Biochemist: This site on the ribonuclease VapC mixes positively charged side chains, hydrophobic ones and a loop with exposed backbone. How does a small helical binder satisfy all of them at once?

The target is: MATSGAYLLDTNILVHLIRRSIVGVAIESQFGLASSLNRCVISVVTVGEMYALAKKLNWGGTRQSNLAQLLGQVVWVDISHPDILAAYGDLDDVSSRSGRTMGKNDVWIAATAKVSGATLLTTDGDFDHLHVSHLNRIRIDSRSGQPLP

The starting minibinder, 66 residues long, is: NEIAEIIERIFDAADSAVGDKAWDVYEEIEEGNDTPELRELLALLRELQSVIDYLWRRFREFVASQ

This is the structural model for those sequences.
Amino acid sequence: MATSGAYLLDTNILVHLIRRSIVGVAIESQFGLASSLNRCVISVVTVGEMYALAKKLNWGGTRQSNLAQLLGQVVWVDISHPDILAAYGDLDDVSSRSGRTMGKNDVWIAATAKVSGATLLTTDGDFDHLHVSHLNRIRIDSRSGQPLP
Amino acid sequence: NEIAEIIERIFDAADSAVGDKAWDVYEEIEEGNDTPELRELLALLRELQSVIDYLWRRFREFVASQ
């Protein structure tokens, strides 16, 4: 049940939450994430990205434990669902026709947002051409934690 | 005990500061400012992160043995 009020969290949002930065605290407060993580979703693609990032940044045991705890509280959405597979093809085509080349992982994340109906929280502008016609997203200013237009 | 709590908070602060800086440097490299200087800084921050993790683990083992 990933419906009204559900958020899909991308990699940068998760990093802010794990860091407990001023930005992460602001995001947590504004969207009520501390009391609703079990209604937040992430793509399994994002899980892979977080594991890769932990390696690239040589995260220690405490930060690895915080990651595991956060990942255990959110709902993982697999990419193998037929609707997500179909949405991937559609959104890749839409992006190409718009003159936008999206990273492959971003196309999977967008497909998951479209199919689930969850509102994508992101600090990234790479989804702007898909908002609001294909998915709903809230773009967060990575310096202030405030929503952008 | 109070001393152990203080030392734990010092490790936590160091882990957070180094981790946050490493993320900022990594992000700048990924956004296109990929220079040998930033790559070297990231490598040093990764090494520092390893040292913090090792010493923090040793500290926790010491506390657990009390």

Structural biologist: Everything said here about binding is inferred from computed structures, and nothing is measured. The binder's first helix lies against the target's Val15, Arg19, Leu53, Leu57 and Arg63. Its second helix follows the target's loop from Asn58 to Gly60 and the residues on either side. Each variant is compared with the working design, the best so far, which initially is this starting sequence.

Biochemist: Is binding increased, decreased or unchanged by Tyr26Arg?

Structural biologist: About unchanged, in the prediction. The tyrosine, on the first helix, rests against the target's Leu53, Lys56 and Leu57, while arginine finds no lasting partner. The binder shifts and trades some contacts for others, which may offset the loss. The starting sequence remains the working design.

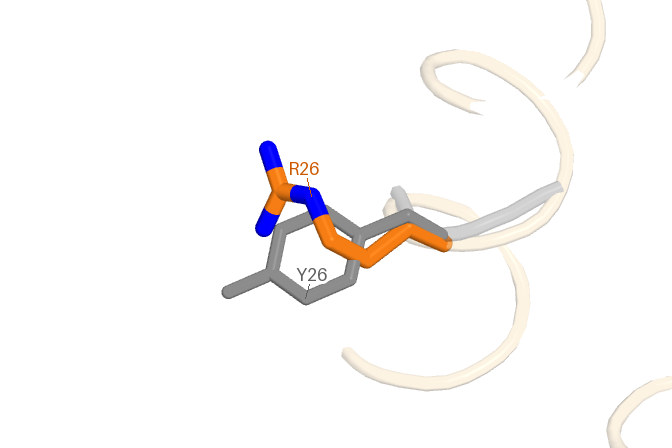
Tyr26Arg, with the old binder laid onto the new pose, the old side chain gray and the new one orange; target residues, blue in these close-ups, are too distant to be drawn here. Each close-up shows one of several predicted models, with close polar atoms joined by dashes; the text follows the consensus of the predictions, so the two can differ.

Biochemist: What does Asp12Ser/Ser16Leu do to affinity for the target?

Structural biologist: It raises predicted affinity. Position 12 has no stable contact either way. The binder's Ser16 only grazes the target's Arg63, whereas leucine lies against both Thr62 and Arg63. The binder's Asp15 switches from Arg63 to Thr62, its Asp20 gains a salt bridge to Arg63, and its Glu27 loses a hydrogen bond to the target's Asn12. Leucine plausibly covers the nonpolar parts of its partners, but neither substitution is tested alone. Both enter the working design.

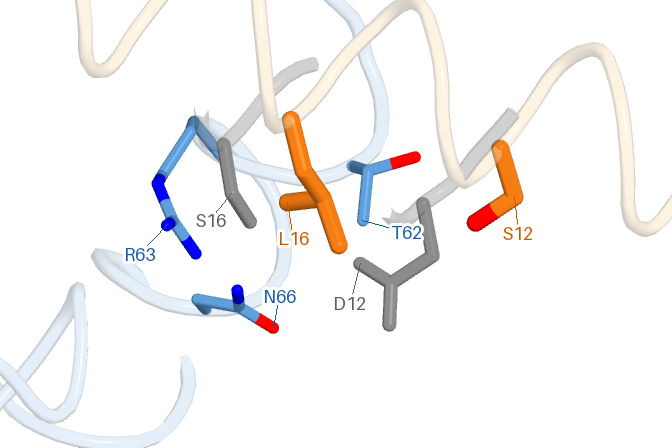
Asp12Ser/Ser16Leu, with the target's Thr62, Arg63 and Asn66.

Biochemist: Does Asp15Glu make this a better binder?

Structural biologist: Yes, it is predicted to. Aspartate on the first helix hydrogen-bonds to the side chain and backbone of the target's Thr62. Glutamate keeps those bonds, reaches the backbone of Arg63, and fits against Gly60 and Thr62. The extra methylene probably brings the same charge closer to the start of a target helix, where free backbone NH groups welcome a carboxylate. Glu15 is carried forward.

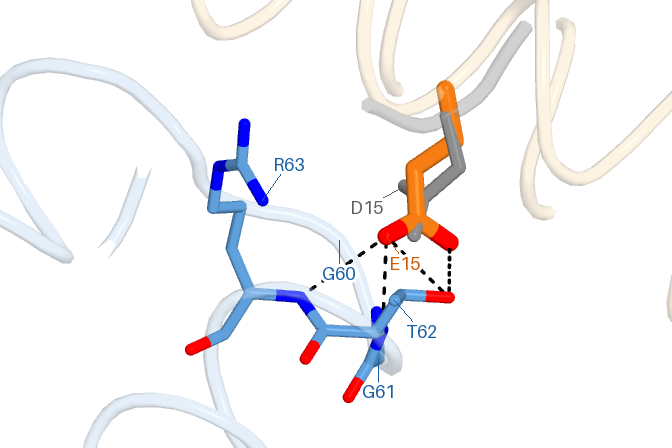
Asp15Glu beside the target's Gly60, Gly61, Thr62 and Arg63.

Biochemist: How would you classify the effect of Gln49Thr on binding?

Structural biologist: As a predicted decrease. Glutamine on the second helix leans on the target's Asn58, while the shorter threonine only brushes Asn58 and Gly60. The binder's Glu15 also loses its close fit with the target's Thr62 and its bond to the Arg63 backbone. Lost reach may be part of the cause. Gln49 stays.

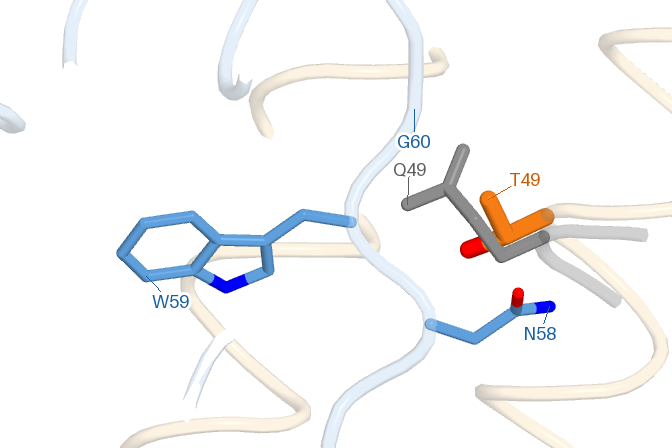
Gln49Thr near the target's Asn58, Trp59 and Gly60.

Biochemist: What happens to affinity with Trp23Ile?

Structural biologist: It rises greatly in the model. Both side chains reach from the first helix to the target's Val15, Arg19 and Leu57, but isoleucine contacts Trp59 in place of Leu53. The binder's Asp20 backbone gains a hydrogen bond to Arg19, and its Arg46 settles against Leu57. A compact hydrophobic group seems to fit this patch better than a broad indole, letting its neighbours engage. Ile23 joins the working design.

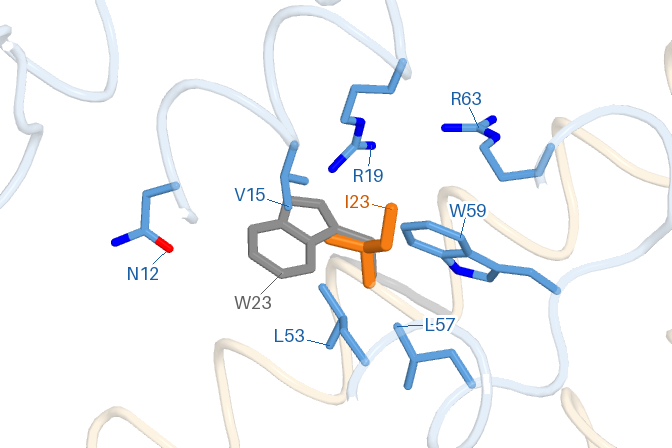
Trp23Ile among target residues including Val15, Arg19, Leu53, Leu57 and Trp59.

Biochemist: Is the binder better with Asp20Tyr?

Structural biologist: No, it is predicted to be far worse. Asp20, on the first helix, forms salt bridges with the target's Arg19 and Arg63. With tyrosine, the binder cannot be placed reliably, so there are no new contacts to read. Removing the negative charge between those arginines is a likely cause, though bulk could contribute. Asp20 is retained.

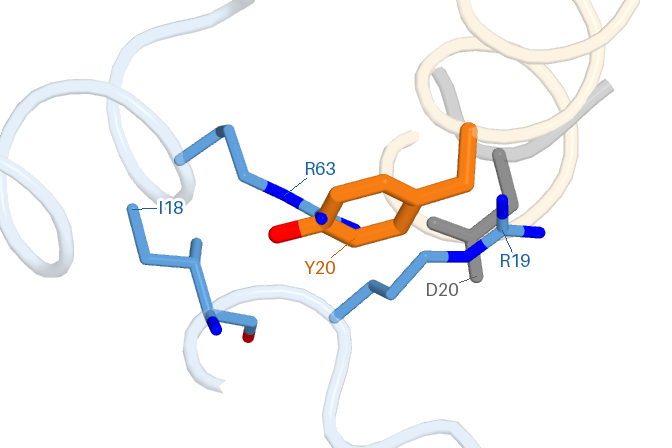
Asp20Tyr laid onto the earlier design's pose, with the target's Ile18, Arg19 and Arg63.

Biochemist: Does Glu15Gln/Arg46Ile increase binding, decrease it or leave it unchanged?

Structural biologist: It decreases predicted binding sharply. The binder's Gln15 still hydrogen-bonds to the target's Thr62, but fits it less closely and bonds to the backbone of Gly61 instead of Arg63. On the second helix, Ile46 keeps contact with the target's Leu57, but lacks arginine's bond to the Lys56 backbone and its packing against Asn58. This pair alone cannot apportion the damage, and neither substitution is kept.

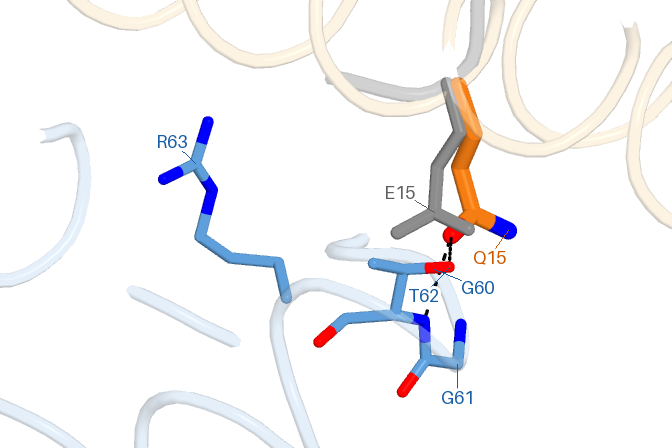
Glu15Gln from the paired variant, with the target's Gly60 through Arg63.

Biochemist: What does Asp20Gln do to affinity?

Structural biologist: It greatly reduces the expected affinity, and no trustworthy binding arrangement emerges. Glutamine is polar and smaller than tyrosine, yet it cannot form salt bridges with the target's arginines either. That points toward charge as what matters, and the aspartate stays.

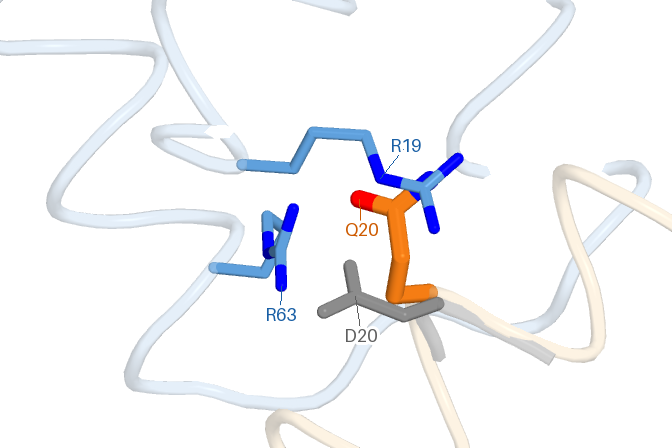
Asp20Gln superimposed on the earlier design's pose, beside the target's Arg19 and Arg63.

Biochemist: Does Asp20Ser/Asp24Pro improve the binder?

Structural biologist: No, the prediction is much worse, with no dependable placement on the target. The binder's Asp24 also pairs with the target's Arg19, so both acidic partners of that arginine disappear. Proline may additionally distort the first helix. These effects cannot be separated here, and the variant is dropped.

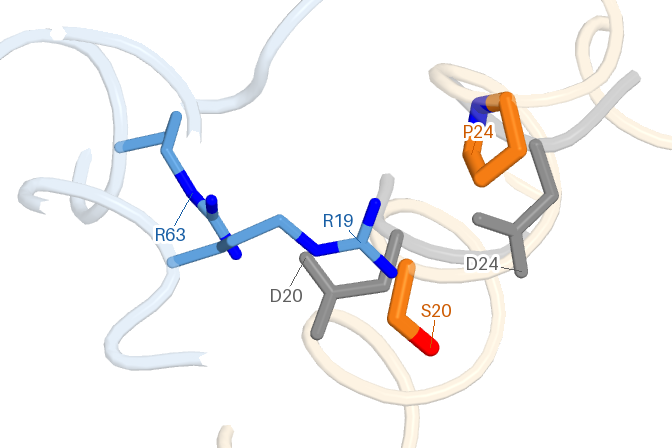
Asp20Ser/Asp24Pro laid onto the earlier design's pose, with the target's Arg19 and Arg63.

Biochemist: Which way, if any, does binding move with Glu15Val?

Structural biologist: Far down, as modelled. Valine's side chain cannot make glutamate's hydrogen bonds and scarcely reaches the target's Thr62. The loss appears to spread along the first helix: the binder's Leu16, Ala22 and Ile23 lose packing with the target's Arg63, Leu57 and Trp59, respectively. New bonds from the binder's Gln49 to the target backbone evidently do not compensate, so Glu15 remains.

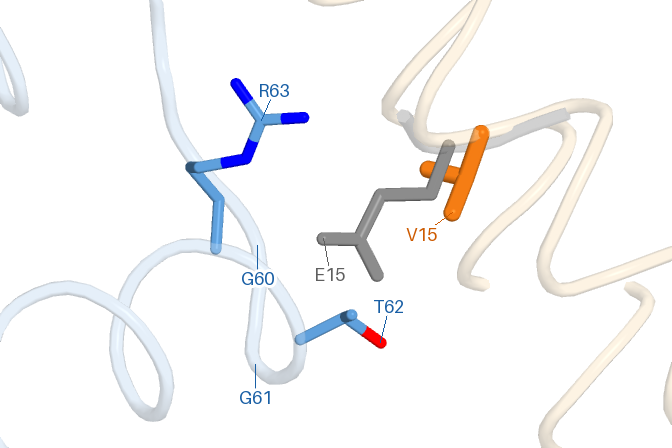
Glu15Val facing the target's Gly60, Gly61, Thr62 and Arg63.

Biochemist: How does Ala22Gln affect affinity?

Structural biologist: It lowers computed affinity by a large margin. The alanine, on the first helix, sits against the target's Leu57. Glutamine keeps that contact and adds a hydrogen bond to the leucine's backbone, but the binder's Ile23 and Arg46 both lose touch with Leu57. The longer side chain may crowd them away. The working design keeps alanine.

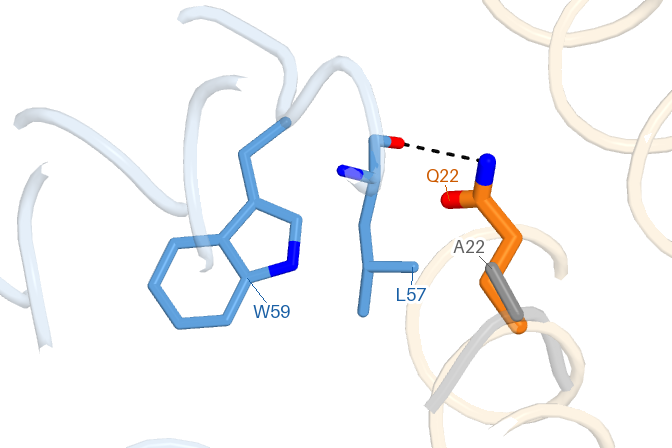
Ala22Gln next to the target's Leu57 and Trp59.

Biochemist: Does Leu16Pro/Asp53Arg give a better binder?

Structural biologist: No, a far worse one by prediction. On the second helix, Asp53 hardly meets the target's Gly60, whereas arginine lies against it and hydrogen-bonds to Asn58. However, the binder's Pro16 only skims the target's Arg63, and its Glu15 loses its hydrogen bonds to Thr62. Proline lacks the backbone NH a helix needs and may disrupt this stretch, though its effect is not isolated. Neither is adopted.

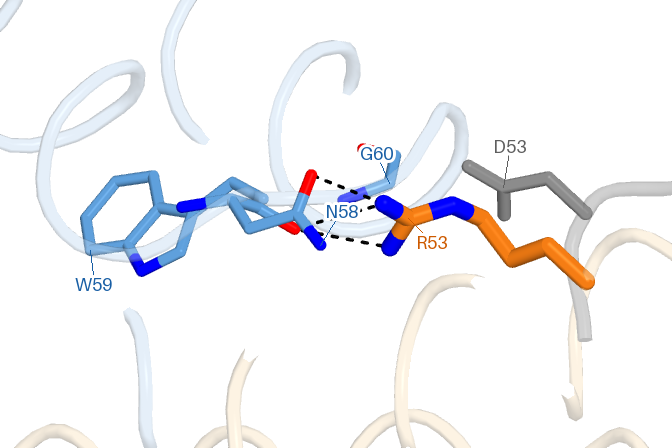
Asp53Arg from the paired variant, with the target's Asn58, Trp59 and Gly60.

Biochemist: Classify Arg46Tyr: is binding increased, decreased or unchanged?

Structural biologist: Strongly decreased, in the prediction. Tyrosine preserves the hydrogen bond to the target's Lys56 backbone and the contact with Leu57. It gives up packing against Asn58, and the binder's Ala22 parts from Leu57, while new hydrogen bonds appear elsewhere. These modest changes do not explain so large a drop. Arg46 stays.

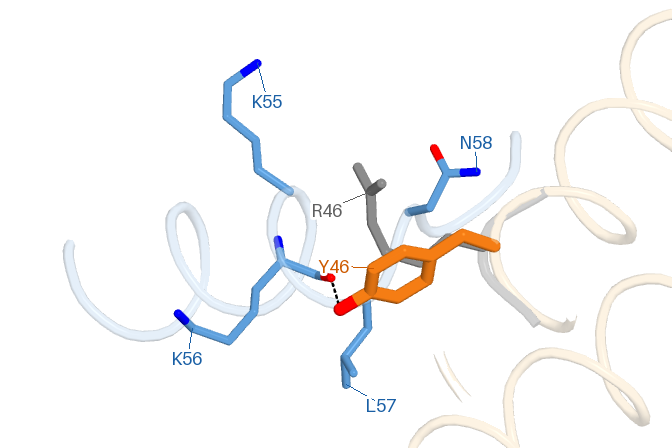
Arg46Tyr alongside the target's Lys55, Lys56, Leu57 and Asn58.

Biochemist: What does Asp24Gly do to affinity?

Structural biologist: It cuts predicted affinity steeply. The salt bridge to the target's Arg19 vanishes, as does the bond from the binder's Asp20 backbone to that arginine. The binder's Ala22 and Arg46 also lose the target's Leu57. Both the missing charge and glycine's tendency to loosen helices could contribute, and Asp24 is kept.

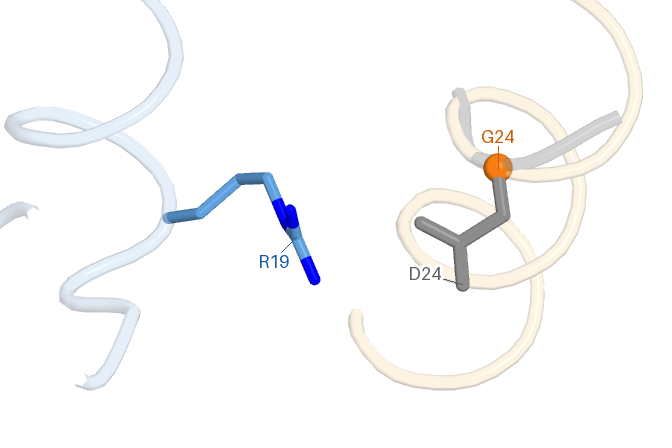
Asp24Gly opposite the target's Arg19.

Biochemist: Does Glu15Gln on its own make a better binder?

Structural biologist: No, it is modelled as much worse, even with the binder's Arg46 in place. Glutamine again bonds to the backbone of the target's Gly61 instead of Arg63 and sits less snugly on Thr62. The binder's Ala22 and Arg46 lose contact with the target's Leu57. Since glutamine is nearly the size of glutamate, the carboxylate itself seems important. Glu15 stays.

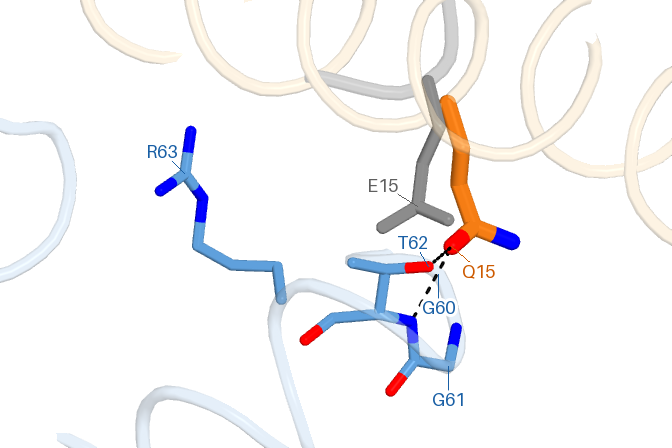
Glu15Gln alone, with the target's Gly60, Gly61, Thr62 and Arg63.

Biochemist: Is binding stronger, weaker or the same with Arg46Gln?

Structural biologist: It is expected to be weaker. Glutamine keeps the bond to the target's Lys56 backbone and the contacts with Asn58, but both it and the binder's Ala22 lose Leu57. Arginine's long side chain may be useful because it spans Leu57 and Asn58 together, which none of these replacements does. It remains in the working design.

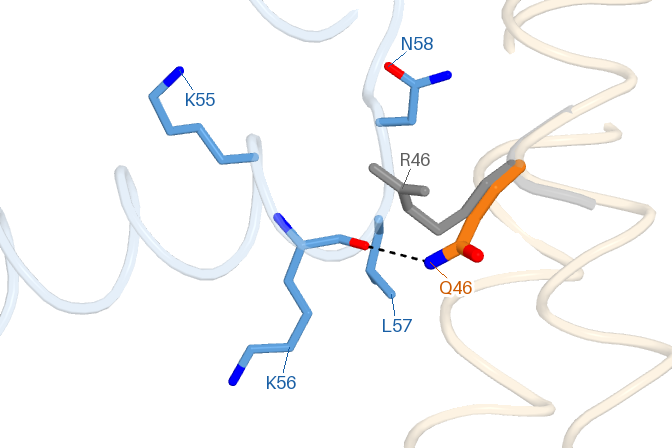
Arg46Gln near the target's Lys55 through Asn58.

Biochemist: What is the effect of Ile10Leu on affinity?

Structural biologist: It leaves predicted affinity about where it is. Neither side chain makes sustained contact with the target from this part of the first helix, and the binder presumably tolerates such a similar hydrophobic residue. The substitution is not carried forward.

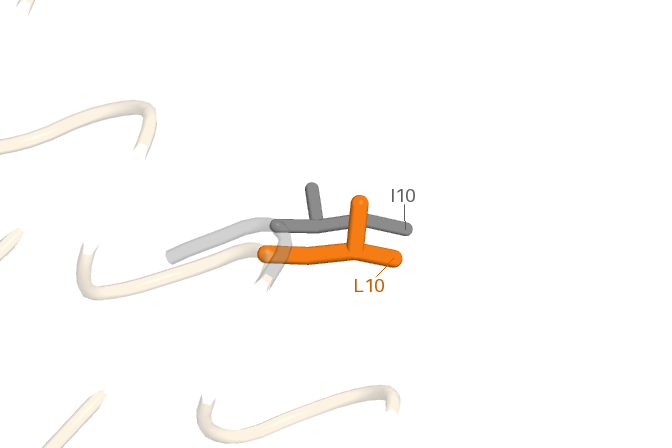
Ile10Leu, with no target residue near enough to be drawn.

Biochemist: Is Leu16Glu/Gln49Leu an improvement?

Structural biologist: No, predicted binding is worse. The binder's Leu49 still rests on the target's Asn58. Its Glu16 gives up leucine's fit against the target's Thr62 and Arg63, and only grazes Arg19 and Arg63, so an acid near arginines does not guarantee a salt bridge. The binder's Glu15 also loses its bond to the Arg63 backbone. Either substitution could be responsible, and both are set aside.

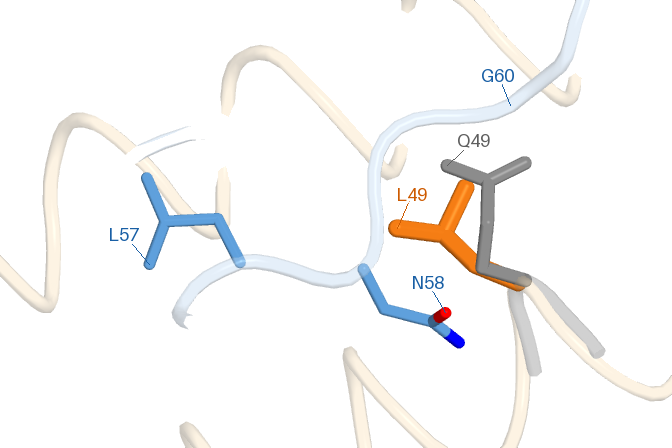
Gln49Leu from the paired variant, with the target's Leu57, Asn58 and Gly60.

Biochemist: How would you classify binding with Ser50Asn?

Structural biologist: Essentially unchanged, as computed. Either small polar residue hydrogen-bonds from the second helix to the target's Asn58. The binder's Arg46 loses contact with the target's Leu57 at no evident cost, so that contact alone is unlikely to be decisive. Ser50 stays.

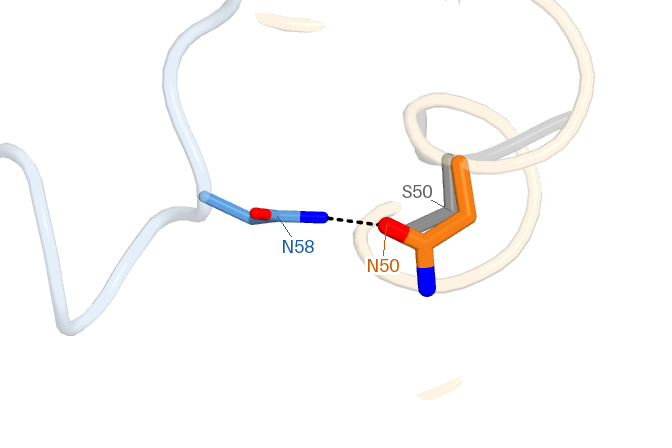
Ser50Asn beside the target's Asn58.

Biochemist: Which design comes out best overall?

Structural biologist: The one carrying Asp12Ser/Asp15Glu/Ser16Leu/Trp23Ile. It is predicted to bind far better than the start, and its interface is modelled with confidence.

Its sequence is: NEIAEIIERIFSAAELAVGDKAIDVYEEIEEGNDTPELRELLALLRELQSVIDYLWRRFREFVASQ

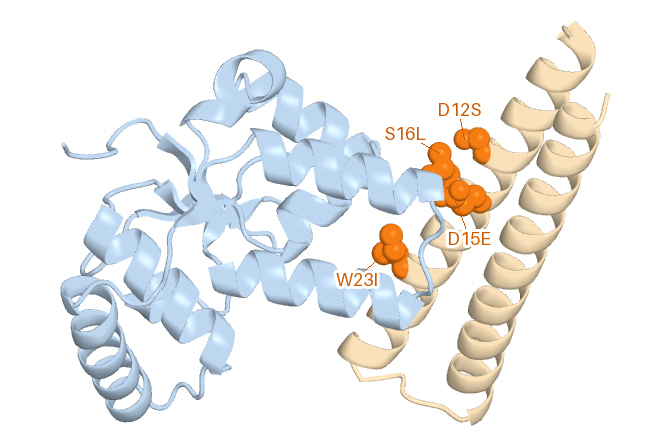
The whole final complex, with the target pale blue, the binder pale orange, and side chains that differ from the start as orange spheres.

Biochemist: What does this target want from a binder?

Structural biologist: The predictions favor precisely placed acids on the binder's first helix: Glu15 for hydrogen bonds around the target's Thr62, Asp20 between the target's Arg19 and Arg63, and Asp24 beside Arg19. Among these they favor aliphatic side chains, with a compact Ile23 in the hydrophobic patch, a small Ala22 against the target's Leu57, and probably Leu16, which is only ever changed alongside another residue. On the second helix they favor long, polar Arg46 and Gln49 beside the target's Asn58, while position 50 accepts serine or asparagine.

They disfavor neutralizing those acids, even with a similar amide, putting glutamine at position 22 or tryptophan at 23, and replacing Arg46. Variants with proline or glycine in the first helix also fare badly, though each removes contacts too. An added hydrogen bond is no assurance of better predicted binding when it comes at the expense of the surrounding fit.